# A minibinder for a helix-turn-helix protein from Bacteroidota

The surface covered by the starting binder runs from the N-terminus and first helix of the target, a Bacteroidota helix-turn-helix protein, across to helices in its C-terminal half. It mixes aliphatic and aromatic side chains with charged ones. The 91-residue minibinder meets it chiefly through its own second and third helices.

Target sequence: MANFGYYIKIEREKREWTQTEFGAKIGINTSAISRIENGNQYFSKSKLKKLADLFQTDIQTVTDLFFADKFARESFKYKCSDTVFKVAEETAIYIKNGNSIQR

Starting binder: SVAERVRRLLREIIEAYKKAKRAIAEGAPEEEIDRLVREFERRFRRLLLVGIRGGRKMTEEERRAFIRAVFLASMYALGLEELRRRARRRR

In silico complex, binder last:
Amino acid sequence: MANFGYYIKIEREKREWTQTEFGAKIGINTSAISRIENGNQYFSKSKLKKLADLFQTDIQTVTDLFFADKFARESFKYKCSDTVFKVAEETAIYIKNGNSIQR
Amino acid sequence: SVAERVRRLLREIIEAYKKAKRAIAEGAPEEEIDRLVREFERRFRRLLLVGIRGGRKMTEEERRAFIRAVFLASMYALGLEELRRRARRRR
């Protein structure tokens, strides 16, 4: 399973933590950690900051990994057309070039 | 560099996907398909490790390349799981 749960598993294993030990550190029970790592449950968005701190890594990178996984899984599950990704990319480029969609 | 390693690993992931997809389409034994899927997963693990080791030292360009590669690899992984599921239903 190549997803955000797999990223969490690699970071945990690198630190030689059990699922129970990691769960205690992040405030999630062991069975939920197992489901998250196997891709059967999404990680909690509200805990991304704590996860980044725990893994001593960049919050932007962890957040991007989380949403990239969510977009991939949801778009695949509902068979979204390529149009959605093209529009999202164009919108991001538009905003990055100093334009605001809130205008 | 991080960008070069990311590009190389993404190519390897795509090639591993193609091999597993072909094996599924040709009705290869489950053991062979399992082996090919593990090869795909091993490369995906290596890709993730590049970003983990890079950490905050990655430039914005390198981080973007890494996240893009992870997203694409994830789409290939989902496609592979679906192909296996369909093949099992068809016998």

All structures and binding outcomes here are computer predictions, with no measurement behind them. Each mutant is compared with the parent, the best design up to that point, and changes always refer to the binder.

## 1. I67K

I67K is favored by the calculation and becomes the parent. Ile67 lies against target Asp64 and Leu65, whereas lysine keeps only Asp64, without a salt bridge. Binder Val37 and Phe40 now reach target Met1, and Phe40 also meets Ala2, while some contacts with the target's first helix lapse. The gain may come from this resettling toward the N-terminus more than from the charge.

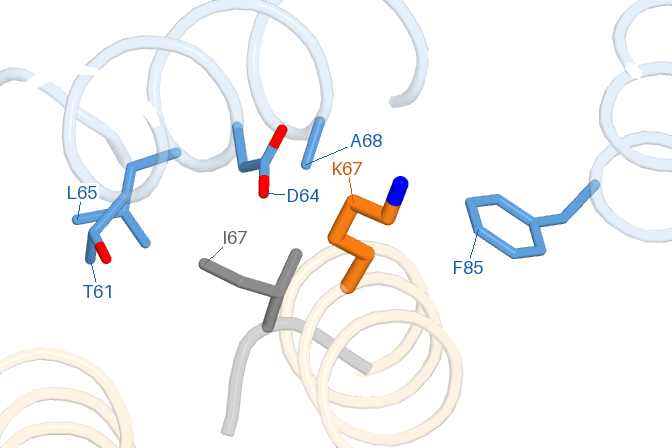
I67K near target Asp64 and Leu65, with the old side chain gray, the new one orange and target residues blue. The close-ups each come from a single predicted structure, whose polar contacts are dashed; the text counts only contacts that most of the models share.

## 2. I52F+K67I+F71I+L78Q

With I52F+K67I+F71I+L78Q, computed binding goes down. The binder shifts: Ile71 lies on target Leu65, Ala68 and Asp69, away from the aromatic patch that held the phenylalanine, and Gln78 leaves target Arg73 and Phe76 for Met1 and Asn3. Phe52 and Ile67 add contacts, evidently without compensating. No single change can be blamed.

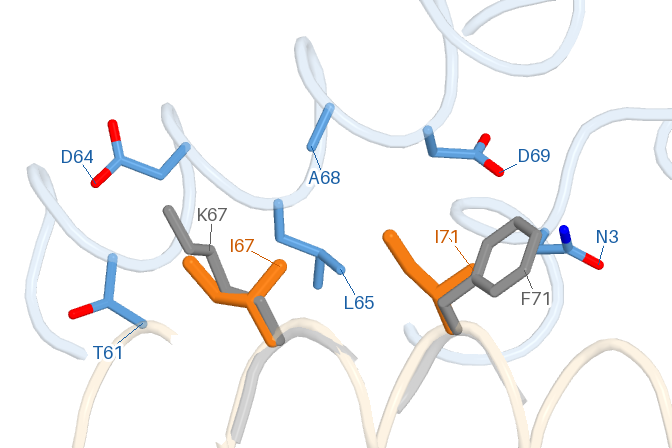
F71I and K67I near target Asp64, Leu65 and Ala68, with the old binder laid onto the new pose.

## 3. I52M

The modelled interface deteriorates sharply with I52M. Ile52, in helix 2, touches target Tyr7 and Thr57; methionine keeps Tyr7 but turns to Ile10 and Glu11. Binder Val37 and Phe40 also release the target's N-terminus. A compact, branched side chain may seat the helix better than a long, flexible one.

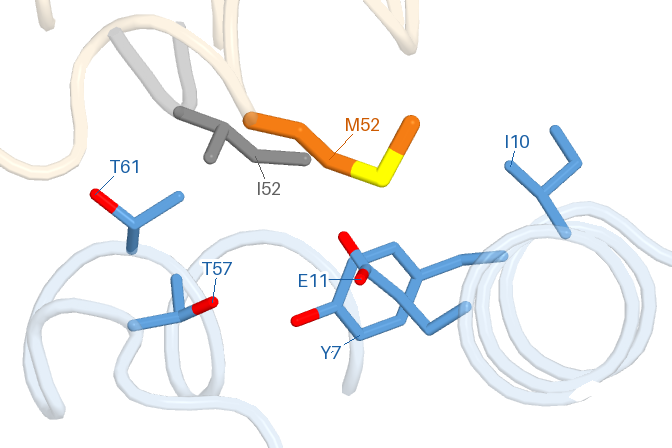
I52M among target Tyr7, Ile10, Glu11 and Thr57.

## 4. E41D+F44L+V70I+E82Q

E41D+F44L+V70I+E82Q is expected to be a much weaker binder. Ile70 and Gln82 keep their predecessors' partners, but the shorter Asp41 hardly reaches target Met1 and Tyr6, and Leu44 loses Ala2. A loosened hold on the N-terminus is a plausible cause, though the changes are not separated.

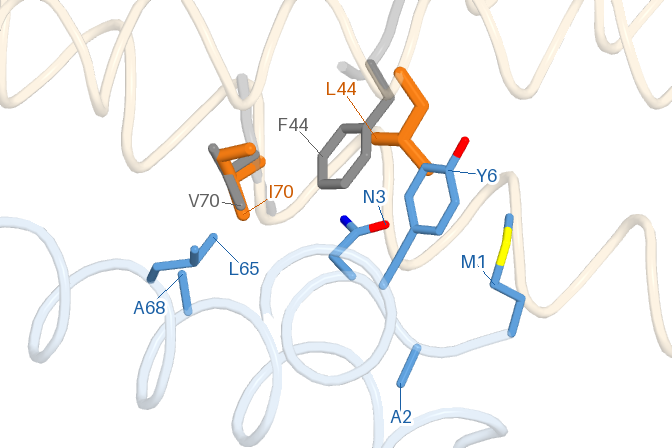
V70I and F44L with target Ala2, Tyr6, Leu65 and Ala68.

## 5. F66V

F66V is strongly disfavored by the calculation. Phe66, in helix 3, rests on target Leu65, and valine makes no lasting contact with the target. Binder Val37 and Phe40 again lose the N-terminus. A new salt bridge from binder Lys67 to target Asp64 does not rescue the mutant, suggesting that hydrophobic cover of Leu65 matters more.

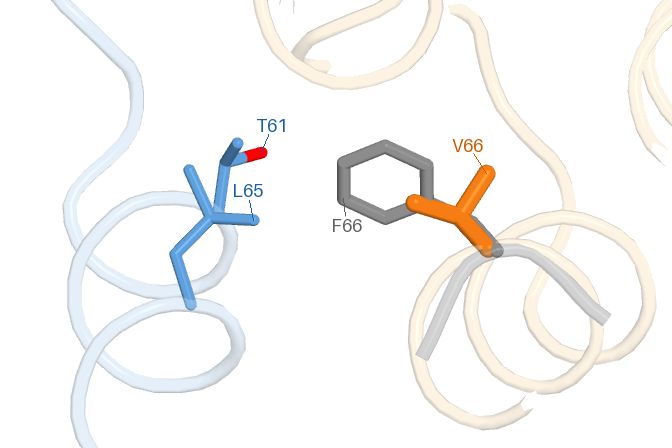
F66V beside target Thr61 and Leu65.

## 6. F44Y

The modelled interface improves with F44Y, which is carried forward. Tyrosine lies against target Ala2 and Tyr6 just as phenylalanine does. Its hydroxyl could suit a partly exposed site, but no new hydrogen bond appears, and the contacts do not explain the gain.

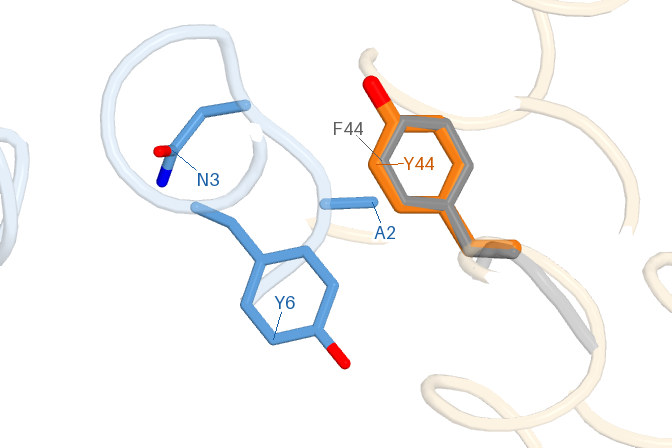
F44Y with target Ala2, Asn3 and Tyr6.

## 7. E41Q

E41Q leaves computed binding about level, and the parent stays. Glutamine keeps the contacts with target Met1 and Tyr6, and its amide adds a hydrogen bond to the Met1 backbone, while binder Phe40 loses Ala2. The acidic charge seems dispensable.

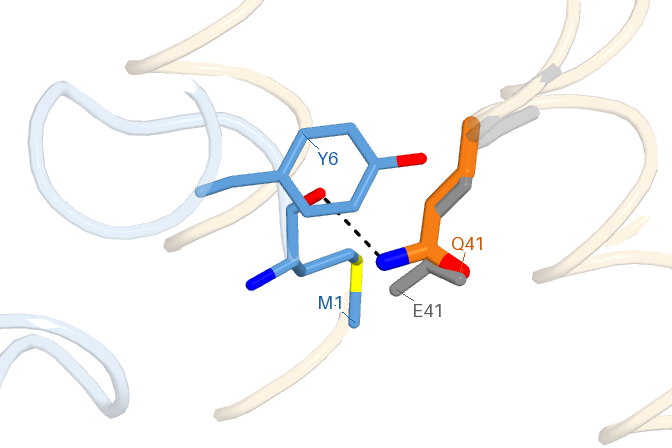
E41Q beside target Met1 and Tyr6.

## 8. R56K

The calculation is essentially indifferent to R56K, which is not kept. Either residue, in the loop between helices 2 and 3, lies against target Asp58, consistent with both being long and positively charged.

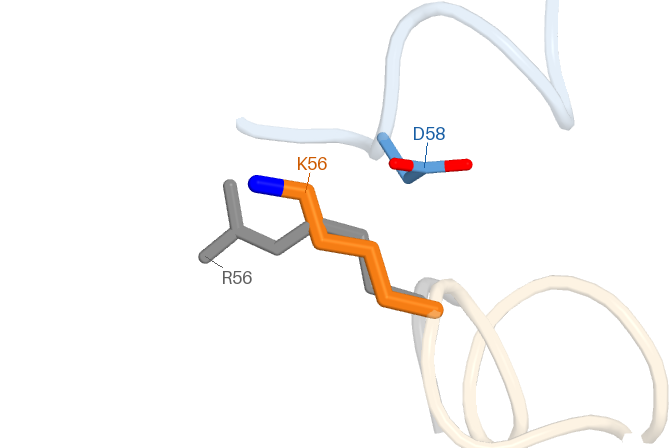
R56K next to target Asp58.

## 9. Y44E

Computed binding falls steeply with Y44E. Glutamate touches target Met1 and hydrogen-bonds to the Ala2 backbone, but gives up Tyr6, and binder Leu48 loses target Leu65. A polar bond appears to be a poor substitute for a ring spanning Ala2 and Tyr6.

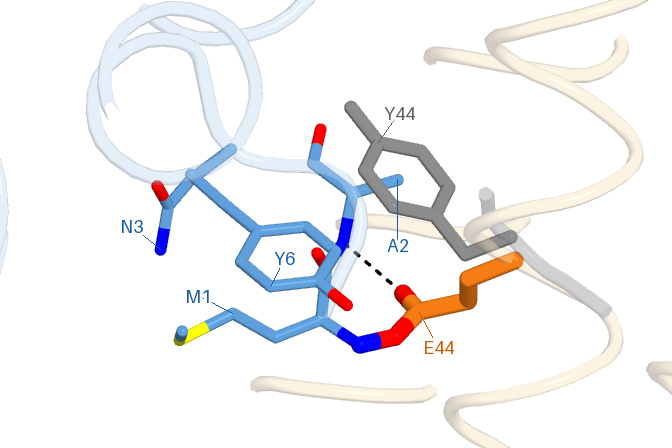
Y44E with target Met1, Ala2 and Tyr6.

## 10. R45K

R45K is expected to bind much as the parent does and is not adopted. Lysine, like arginine, meets target Ile10, probably through the nonpolar stem that both possess.

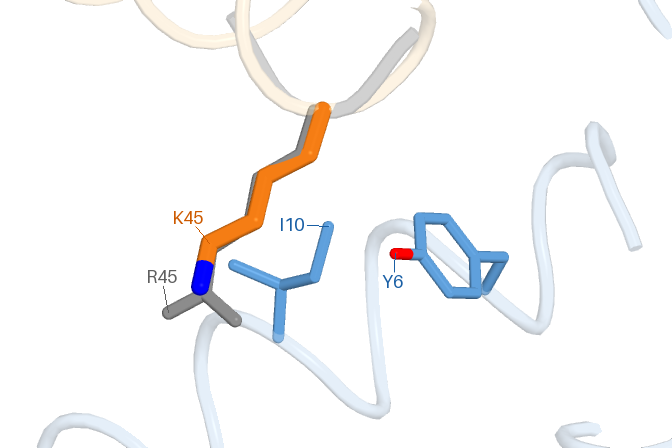
R45K near target Tyr6 and Ile10.

## 11. V37M+E41Q+R45K+M75R

V37M+E41Q+R45K+M75R is expected to be a stronger binder and becomes the parent. In helix 2, Met37 stays on target Met1, Gln41 bonds to the Met1 backbone, and Lys45 touches Tyr6 as well as Ile10. In helix 3, Arg75 keeps methionine's contacts with target Ala72 and Phe76, adding hydrogen bonds to Ser75 and the Cys80 backbone and a salt bridge with Asp82.

Since E41Q and R45K are neutral alone, this polar network is an attractive explanation, but M75R is not isolated from V37M or from combined effects.

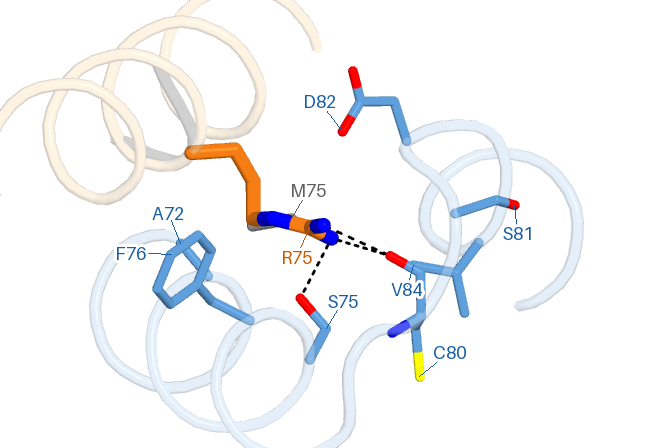
M75R with target Ser75, Phe76, Cys80 and Asp82.

## 12. Y44H+R68K+V70T+L80W

Y44H+R68K+V70T+L80W is heavily disfavored by the calculation. Lys68 retains target Phe85, but the smaller His44 loses Tyr6, the more polar Thr70 loses Leu65, and Trp80 fails to keep leucine's contact with Met1. Binder Gln41 also loses its backbone bond. Any of these losses could contribute.

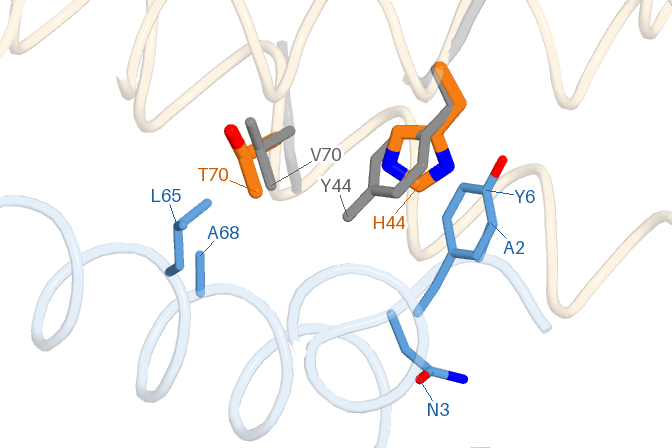
Y44H and V70T with target Ala2, Tyr6, Leu65 and Ala68.

## 13. R56K+R63Y+R64K+F71L

For R56K+R63Y+R64K+F71L, the modelled interface deteriorates markedly. Lys56 leaves target Asp58, Tyr63 replaces a salt bridge to Asp64 with a hydrogen bond, and Leu71 no longer reaches Val84. Binder Arg75 loses its salt bridge with target Asp82, although Lys64 gains one with Glu89. Poorer filling of the hydrophobic patch and weaker charge pairing may share the blame.

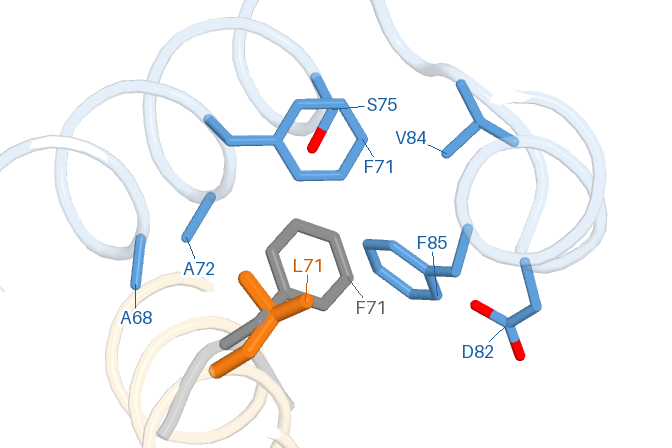
F71L among target Phe71, Ala72, Val84 and Phe85.

## 14. K67V

Computed binding holds roughly steady with K67V, and the parent is retained. Valine keeps target Asp64 but loses Phe85, and binder Arg75 loses its bond to the Cys80 backbone. In this parent, at least, position 67 does not seem to need a positive charge.

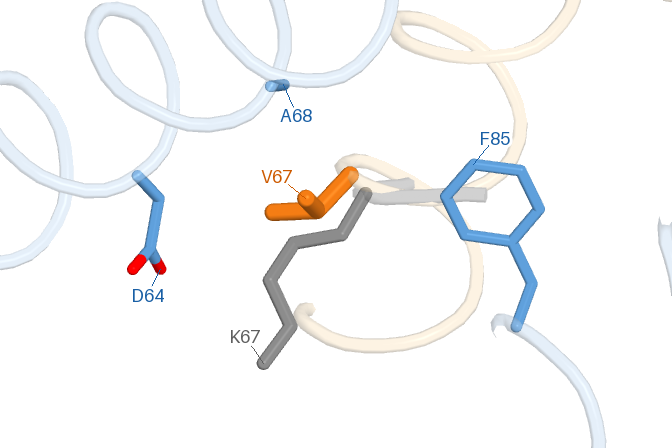
K67V with target Asp64, Ala68 and Phe85.

## 15. V70A+F71Y+R75A+A77L

Computed binding goes far down with V70A+F71Y+R75A+A77L. Ala70 only grazes target Leu65 and Ala68, Ala75 loses the whole polar network along with Phe76, and Tyr71 misses Val84. Leu77 stays on target Met1 and Ala2. The two truncations probably leave helix 3 poorly anchored, though neither is tested alone.

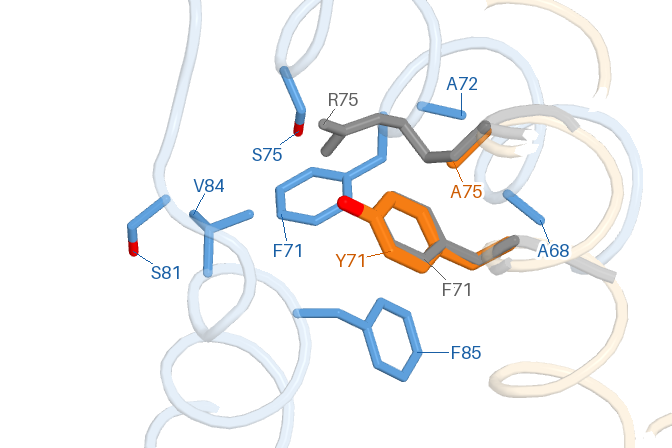
F71Y and R75A with target Phe71, Ala72, Ser75, Val84 and Phe85.

## 16. K45R

K45R makes no appreciable difference to the modelled interface, so lysine stays. Arginine covers the same target residues, Tyr6 and Ile10, in agreement with the earlier, opposite swap.

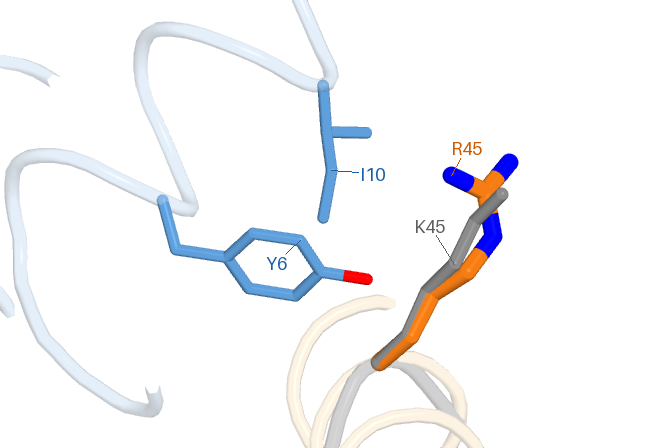
K45R beside target Tyr6 and Ile10.

## 17. K45L+G55R+R75Y+A77V

The calculation predicts K45L+G55R+R75Y+A77V to be a far weaker binder. Leu45 loses target Tyr6, while Val77 keeps Met1 and Ala2. Tyr75 still bonds to the target's Cys80 backbone but cannot form a salt bridge with Asp82. Arg55 gains one with target Asp64, yet replacing glycine may strain the loop, where binder Arg56 loses target Asp58. The individual effects remain unresolved.

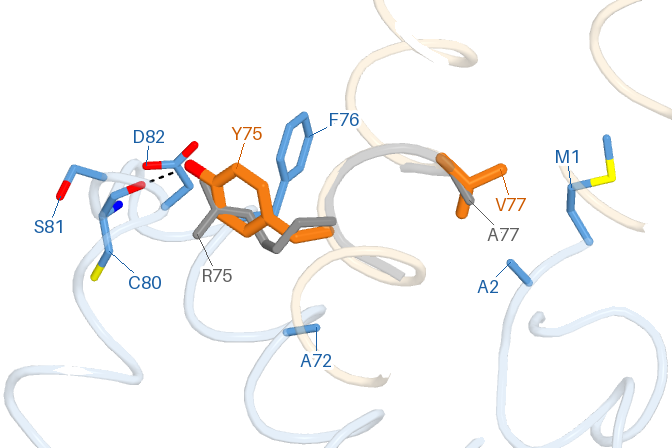
R75Y and A77V with target Met1, Ala2, Phe76, Cys80 and Asp82.

## 18. Y44L

Y44L is strongly disfavored by the calculation. Leucine retains target Tyr6 but loses Ala2, while binder Leu48 and Leu80 release target Leu65 and Met1, respectively. Glutamate keeps Ala2 and leucine keeps Tyr6, yet both fare poorly, which suggests that the site needs a ring large enough to span the two.

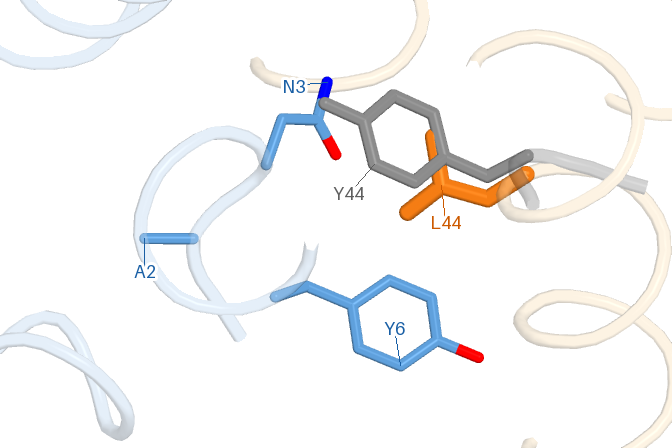
Y44L with target Ala2, Asn3 and Tyr6.

## What the predictions favor

The best design is mutant 11, which carries V37M+E41Q+F44Y+R45K+I67K+M75R relative to the start. It is predicted to bind far better than the starting design, with a confidently modelled interface.

Final binder: SVAERVRRLLREIIEAYKKAKRAIAEGAPEEEIDRLMREFQRRYKRLLLVGIRGGRKMTEEERRAFKRAVFLASRYALGLEELRRRARRRR

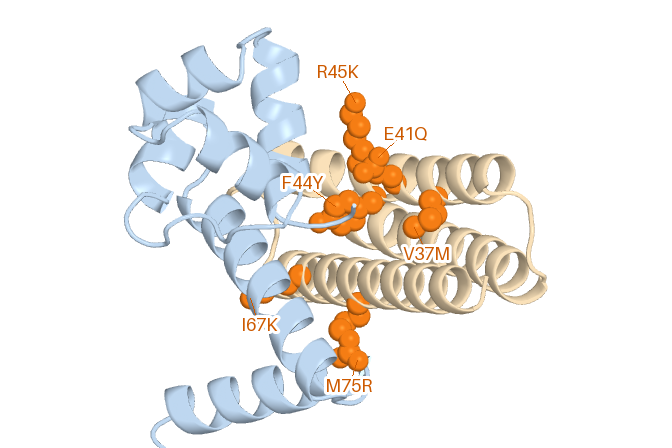
The final complex, with the target pale blue, the binder pale orange and side chains that differ from the start as orange spheres.

The predictions favor a binder that encloses the target's N-terminus and covers the neighboring hydrophobic surface. Single changes give the clearest preferences: a large aromatic at binder position 44, preferably tyrosine, across target Ala2 and Tyr6; isoleucine over methionine at 52, against Tyr7 and Thr57; and phenylalanine over valine at 66, on Leu65.

Combined changes suggest, less firmly, keeping binder Val70 on target Leu65 and Ala68, and binder Phe71 in the patch formed by target Phe71, Ala72, Val84 and Phe85. They also point to arginine at 75, whose stem can lie on target Phe76 while its tip pairs with Asp82.

There is more freedom elsewhere: glutamate or glutamine at 41, arginine or lysine at 45 and 56, and lysine or valine at 67. The calculation argues against shrinking the hydrophobic anchors or trading them for polar contacts, since several mutants gain a hydrogen bond or salt bridge and are still predicted to bind much more weakly.